Client: Which surface of the target does the binder cover?

Consultant: A patch of strands, loops and short helical stretches on Campylobacter FlgA, the flagellar basal body P-ring formation protein. It mixes basic, polar and hydrophobic side chains.

Client: Here is the target: MKIIFLILFTLLNFSQASNLELVKIALEKEFKNNFPKIIISQIDLKAKSLPKDFEQYTLLRIANGRFNQAQGFLRAEFKTPQNIQKNIFFRYFIQANLEVLKSQRIIKKGDKLKPFDYKNVLIDFNKVPLNALTLDDANNLTAKSNINKNRILKTNMFKITALIHKNDPIIGVLSEGNVDVLIELIALQNGNMGEKIRAKNKEGKVMQGIIIGKNRMILQ

And the starting 90-residue minibinder: EKEMSEAEELLLEQFKSLLNRQELDEEPEMQKAVEFLKNNPDMNLEEKKKFLDKVDDIVTKKIDLDEEDLKLFQKELKNIFEDVKEFDEQ

In silico complex, binder last:
Amino acid sequence: MKIIFLILFTLLNFSQASNLELVKIALEKEFKNNFPKIIISQIDLKAKSLPKDFEQYTLLRIANGRFNQAQGFLRAEFKTPQNIQKNIFFRYFIQANLEVLKSQRIIKKGDKLKPFDYKNVLIDFNKVPLNALTLDDANNLTAKSNINKNRILKTNMFKITALIHKNDPIIGVLSEGNVDVLIELIALQNGNMGEKIRAKNKEGKVMQGIIIGKNRMILQ
Amino acid sequence: EKEMSEAEELLLEQFKSLLNRQELDEEPEMQKAVEFLKNNPDMNLEEKKKFLDKVDDIVTKKIDLDEEDLKLFQKELKNIFEDVKEFDEQ
């Protein structure tokens, strides 16, 4: 009776993930960090050779990969049972899909990108352009040129829409001691947060300031 | 029949993937570049570097890429070489 129980106990202790599975988990995490909405269906790893005692190694991290292509290589950094750092190189392959934005109408140069201009399309990750625009980044963008219907949208097709546009009415803030003076101005330049632009008052006097909000700048 | 090392296979596949993702896979000069890699598996690292530099010149001078796409291509081409170099040295 007691011997059978002991044997069953030792058999129940075999449920640990292999070191290959740990490397795959680390790789999946890296792809999720780079492409939060990626859908990975398969990960394959290939090494030139594996040590006989590979399963006794402890995975420290993976490195040396940009993790932006469906196949490439990675360096898996391990510590041996003898406390020696050992690197094992893997060629990796993933099968994955990613949503891209595809134009569903012509987008004219200078137009602000609007949600009805595009649709989400799930495609093979192998066919995703390296600079594909994601839904999360599709805000506050202006087309640099005309974009035909049915194009996969890329980041270089757009520029960030300026936070303040030339001729916008804005508020200049002049701080003296504990008092803020608010001055109505007209922006003379486009600009974004933290940029210095010129603006004029109603009398035509030109002032400079640093953008701190949609319609605000700190005067210098 | 020529035998490719793992490092040479990695170079070929990453280069083909880069061409596909940059919409350059149908360019005649790039198709010739892929065939050159397939037919010359014995190149040392210096020869591989010179090959990739020639590809960069072709894309820069003969193919009309947007400036940002060209910079991305050049960056990825350099990264492919460094990856192959590190993998091969192991």
């Amino acid at each position: 009776m007691k011997i059978i129980f002991l044997i069953l106990f030792t058999l129940l202790n075999f449920s640990q993930a292999s070191n290959l599975e740990l490397v795959k988990i680390a790789l999946e995490k890296e792809f999720k960090n780079n492409f939060p909405k990626i859908i990975i269906s398969q990960i394959d790893l290939k090494a030139k050779s594996l040590p006989k005692d590979f399963e006794q190694y402890t995975l420290l991290r993976i490195a040396n990969g940009r993790f932006n292509q469906a196949q490439g290589f990675l360096r898996a950094e391990f510590k041996t049972p003898q406390n020696i750092q050992k690197n094992i190189f893997f060629r990796y392959f993933i099968q994955a899909n990613l949503e891209v934005l595809k134009s569903q109408r012509i987008i004219k140069k200078g137009d602000k990108l609007k949600p009805f201009d595009y649709k989400n399309v799930l495609i093979d990750f192998n066919k995703v352009p390296l600079n594909a625009l994601t839904l999360d980044d599709a805000n506050n963008l202006t087309a640099k040129s005309n974009i035909n219907k049915n194009r996969i949208l890329k980041t270089n097709m757009f520029k960030i829409t300026a936070l303040i546009h030339k001729n916008d009415p804005i508020i200049g803030v002049l701080s003296e001691g504990n008092v803020d003076v608010l001055i109505e101005l007209i922006a003379l330049q486009n600009g974004n947060m933290g940029e210095k632009i010129r603006a004029k008052n109603k009398e035509g006097k030109v002032m400079q300031g640093i953008i701190i909000g949609k319609n605000r700048m700190i005067l210098q | 029949e020529k035998e490719m090392s793992e490092a040479e296979e990695l170079l070929l596949e990453q280069f083909k993937s880069l061409l596909n993702r940059q919409e350059l896979d149908e360019e005649p000069e790039m198709q010739k570049a892929v065939e050159f890699l397939k037919n010359n598996p014995d190149m040392n690292l210096e020869e591989k570097k010179k090959f990739l530099d020639k590809v960069d010149d072709i894309v820069t001078k003969k193919i009309d890429l947007d400036e940002e796409d060209l910079k991305l291509f050049q960056k990825e081409l350099k990264n492919i070489f460094e990856d192959v170099k590190e993998f091969d040295e192991q």

Consultant: The binder meets that patch mainly through helices 1 and 4. All structures and binding effects here are computed, not measured.

Client: I'm tempted to drop the first trial, Leu18Tyr + Asp69Glu + Ile80Val. Would I miss a better binder?

Consultant: No, predicted binding declines. Binder Tyr18 rests against target Leu130, but Val80 loses a marginal contact. In helix 4, the longer Glu69 keeps target Lys154 and Asn156 while losing the hydrogen bond to Asn131, so aspartate may fit better.

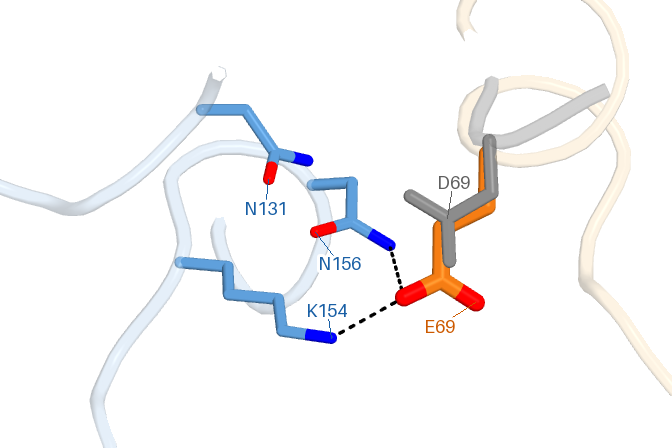
Asp69Glu beside target Asn131, Lys154 and Asn156, with the old side chain gray, the new orange and target residues blue. These views use one predicted model apiece and draw its polar contacts as dashes; the text goes by what most predictions agree on, which may be fewer bonds.

Client: Verdict on Asp83Val + Asp88Asn?

Consultant: Detrimental, as modelled. In helix 4, valine still touches target Phe73 but cannot replace Asp83's salt bridge to target Arg66, a plausible cost. Binder position 88 has no steady contact either way.

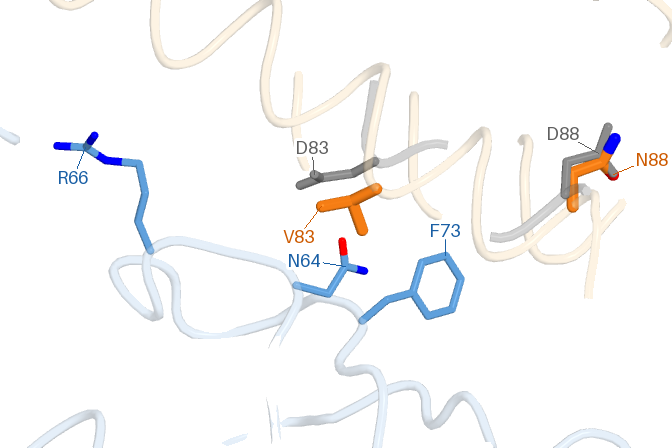
Asp83Val + Asp88Asn with target Asn64, Arg66 and Phe73.

Client: Does Leu72Trp + Ile80Lys weaken the hold?

Consultant: Yes, greatly, in the prediction, and no reliable pose emerges. Binder Leu72 sits against target Leu130 and Asn131, where tryptophan may be too bulky. Lys80 could also bring positive charge near target Arg66.

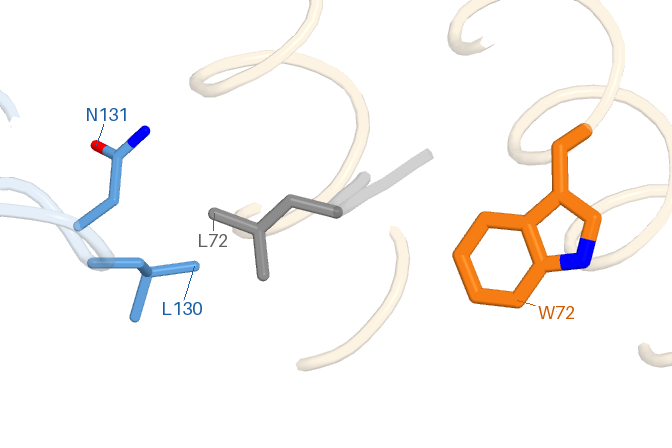
Leu72Trp, laid onto the earlier pose, with target Leu130 and Asn131.

Client: Would dropping Glu6Asp + Asn20Ile + Asn79Asp cost me a better binder?

Consultant: Yes, predicted binding is far better, and this becomes the incumbent. In helix 1, Asp6 pairs with target Arg91 as well as Lys46. Ile20 trades a hydrogen bond to target Asn126's backbone for packing against Lys127, whose long side chain offers a nonpolar surface. In helix 4, Asp79 adds a salt bridge to target Arg66. None can be credited alone.

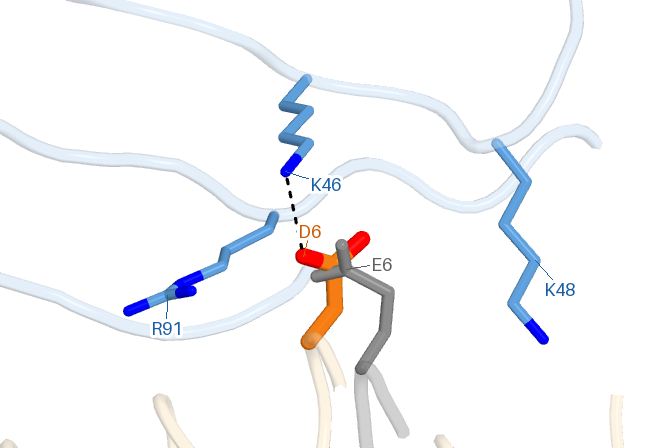
Glu6Asp with target Lys46, Lys48 and Arg91.

Client: Your verdict on Asp6Asn + Glu9Asn + Glu76Lys?

Consultant: Predicted to be severely detrimental, with no dependable pose. In the incumbent, these acids pair with target Lys46, Arg91 and Arg66. Neutralizing two and reversing the third probably spoils the charge match.

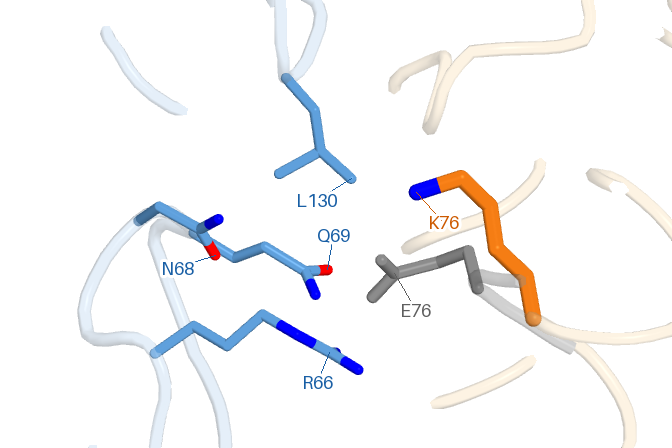
Glu76Lys with target Arg66, Asn68, Gln69 and Leu130.

Client: Does Gln22Trp + Asp69Gln + Glu86Ile loosen the grip?

Consultant: Yes, the modelled grip is much weaker, and the pose shifts. Binder Trp22 still meets target Leu130, but Gln69 loses the salt bridge to target Lys154. Ile86 gives up target Asn64, Phe73 and Arg75 for Phe89. Losing charge pairs at both ends of helix 4 may explain it.

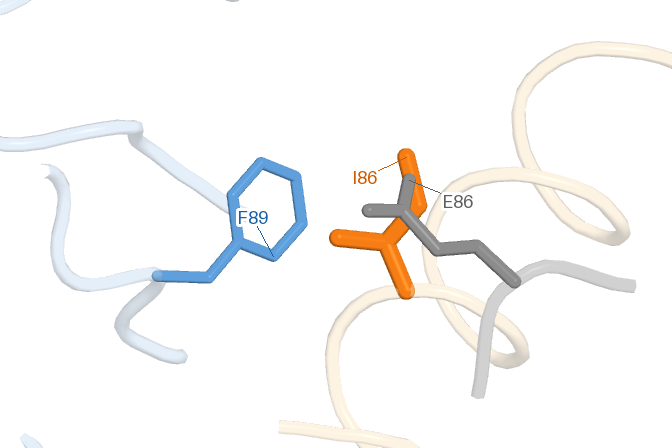
Glu86Ile with target Phe89, the old binder laid onto the new pose.

Client: If I skip Glu29Ala + Gln90Asn, do I miss an improvement?

Consultant: No, predicted binding falls sharply. Binder position 29, in helix 2, has no steady contact, and terminal Asn90 still touches target Phe89. Helix 1 loses salt bridges to target Lys46 and Arg91, but the replaced residues' contacts don't explain why.

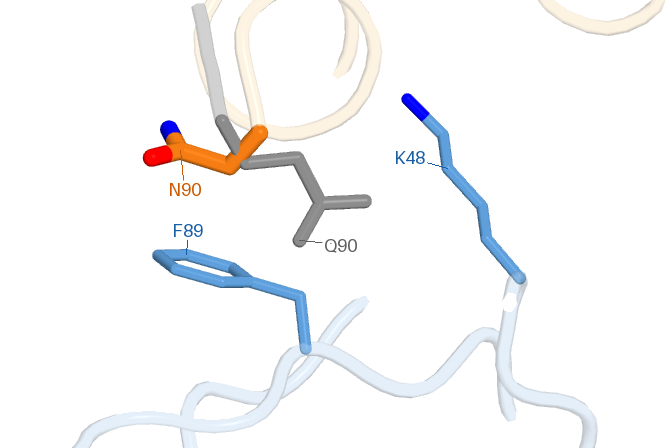
Gln90Asn with target Lys48 and Phe89.

Client: Verdict on Glu68Lys + Glu76Ala?

Consultant: Detrimental, by the prediction. In helix 4, Lys68 leaves target Asn156, while Ala76 loses a salt bridge to target Arg66 and a hydrogen bond to Gln69. Binder Asp69 also parts from target Lys154. Removing acids from this face probably suits the basic surface poorly.

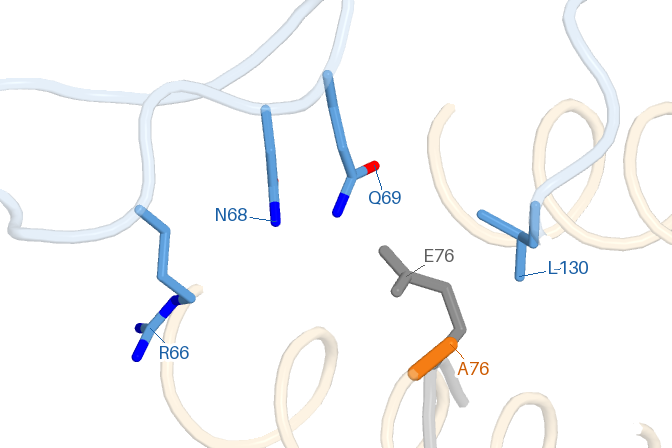
Glu76Ala with target Arg66, Asn68, Gln69 and Leu130.

Client: Does Arg21Tyr + Phe87Pro + Gln90Leu reduce the hold?

Consultant: Yes, the predicted hold drops steeply, leaving no trustworthy pose. Binder Arg21 hydrogen-bonds to the backbones of target Asn68 and Val128, which tyrosine is unlikely to reproduce. Proline removes Phe87's aromatic contact with target Phe73 and may disrupt helix 4. Leu90's part is unclear.

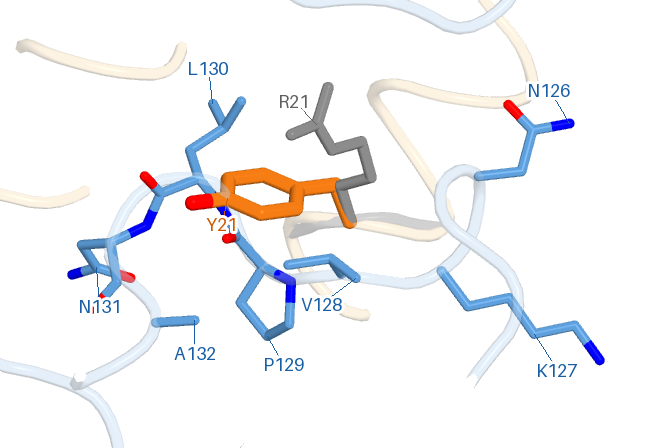
Arg21Tyr, laid onto the earlier pose, with target residues Asn126 through Ala132.

Client: Would leaving out Glu1Ser + Asp79Lys + Asp88Glu lose me a better binder?

Consultant: No, it is predicted to bind about the same. Binder positions 1 and 88 make no steady contact. Lys79 still lies against target Arg66 without the salt bridge, suggesting that this pairing is dispensable, perhaps because binder Glu76 and Asp83 also serve that arginine.

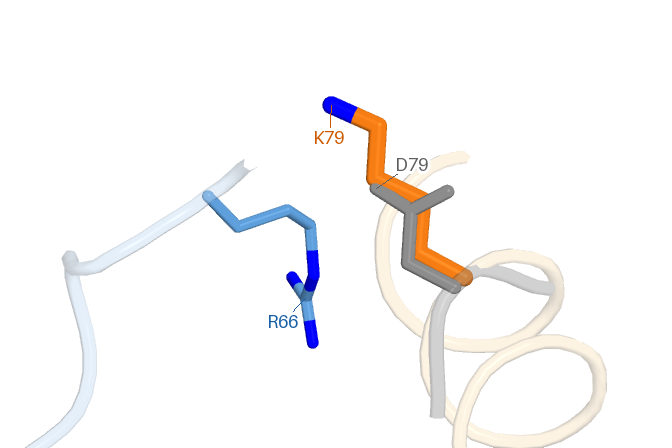
Asp79Lys with target Arg66.

Client: Verdict on Glu9Gln + Gln22Glu?

Consultant: Strongly detrimental, as computed. In helix 1, Gln9 loses the salt bridge to target Arg91, and Glu22 leaves target Leu130. A charge may be unwelcome beside that leucine, though the effects aren't separated.

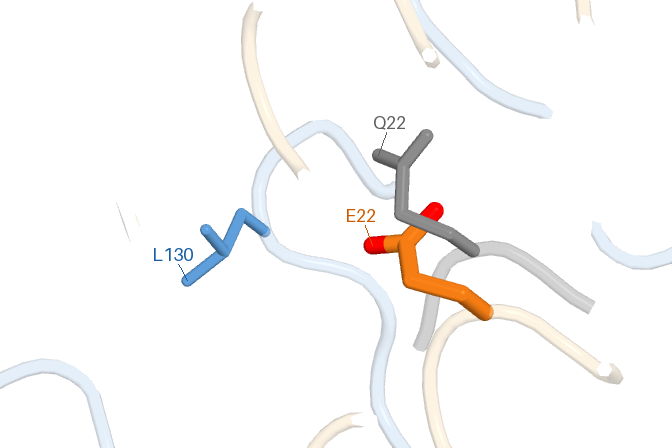
Gln22Glu with target Leu130.

Client: Does Glu13Asp + Asp57Glu weaken the hold?

Consultant: No, the predicted hold becomes firmer, making this the incumbent. The shorter Asp13 in helix 1 keeps target Gln71 and gains a salt bridge to Arg91. Binder Leu10 and Phe87 now also press against that arginine. Position 57, in helix 3, makes no steady contact, so Asp13 is the likelier cause.

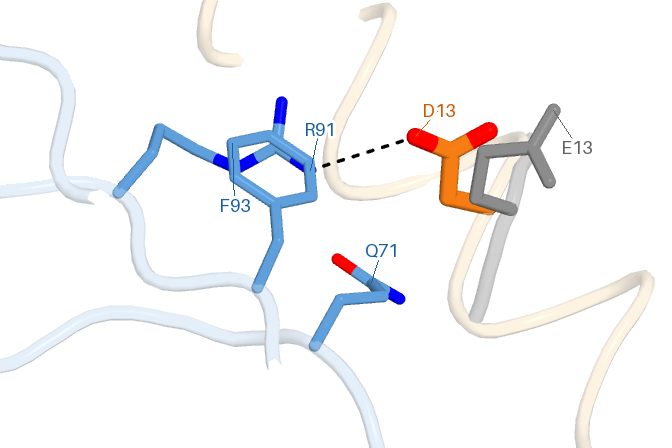
Glu13Asp with target Gln71, Arg91 and Phe93.

Client: Suppose I drop Glu9Lys + Leu12Tyr. Do I miss a gain?

Consultant: No, predicted binding is about the same. Binder Lys9 loses salt bridges to target Lys46 and Arg91 and brings like charge near the latter, while Tyr12 makes no steady contact. Binder Asp6 switches from Lys46 to Arg91, perhaps compensating. An acid at position 9 therefore looks optional in this background.

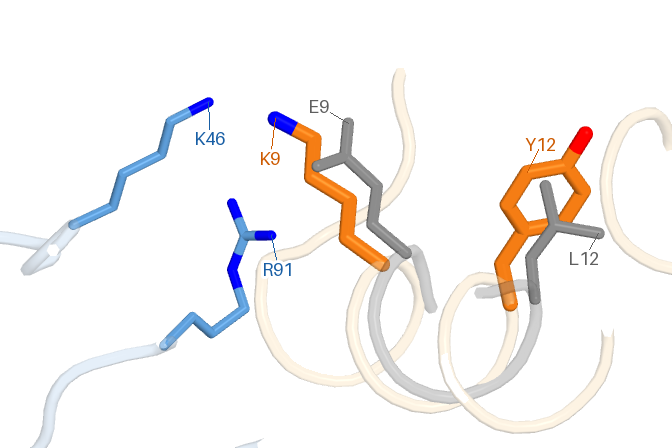
Glu9Lys + Leu12Tyr with target Lys46 and Arg91.

Client: Verdict on Asp6Val + Asp66Ser?

Consultant: Very detrimental in the prediction. Binder Val6 cannot pair with target Lys46, and Glu9 loses that partner too. Ser66, in the loop before helix 4, loses the hydrogen bond to target Asn156. Either loss could matter.

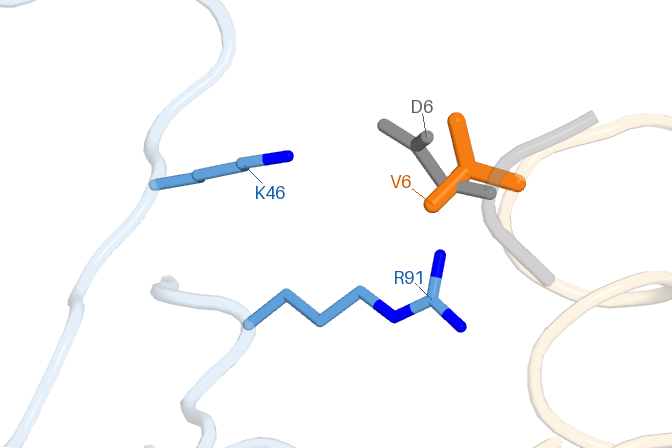
Asp6Val with target Lys46 and Arg91.

Client: Does Arg21Leu + Glu76Asp lessen the hold?

Consultant: Yes, the modelled hold is far weaker, and the pose differs. Binder Asp76 keeps a salt bridge to target Arg66 but leaves Leu130. Leucine's side chain cannot donate Arg21's hydrogen bonds to the target backbone, which may be what fixes the pose.

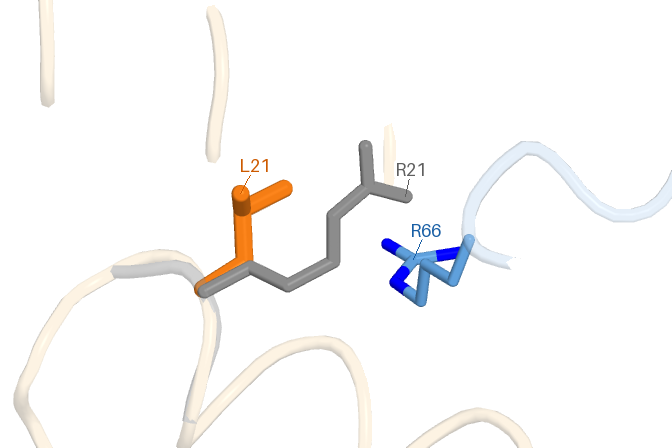
Arg21Leu with target Arg66, the old binder laid onto the new pose.

Client: Which design is best overall?

Consultant: The one carrying Glu6Asp + Glu13Asp + Asn20Ile + Asp57Glu + Asn79Asp, predicted to bind far better than the start, with a confidently modelled interface: EKEMSDAEELLLDQFKSLLIRQELDEEPEMQKAVEFLKNNPDMNLEEKKKFLDKVDEIVTKKIDLDEEDLKLFQKELKDIFEDVKEFDEQ

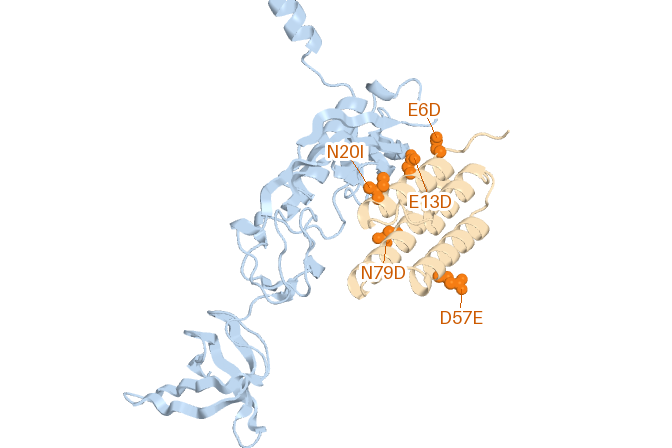
The final complex, target pale blue and binder pale orange, with side chains that differ from the start as orange spheres.

Client: So what does this target want from a binder?

Consultant: The predictions favor acids facing its basic residues. In helix 1, that means Asp6 and Asp13 toward target Lys46 and Arg91. In helix 4, it means Asp69 toward target Lys154, Glu76 and Asp83 toward Arg66, and Glu86 toward Arg75. Binder Arg21 supplies hydrogen bonds to the target backbone, and Asp66 to target Asn156.

They also favor nonpolar contact: binder Leu10 and Phe87 on target Phe73, Ile20 on target Lys127, and Leu72 and neutral Gln22 on target Leu130.

Binder positions 9 and 79 can tolerate lysine. Otherwise, the predictions argue against removing interface acids, replacing Arg21, adding bulk at position 72 or putting proline in helix 4. Because replacements come in groups, each single-position preference remains an inference.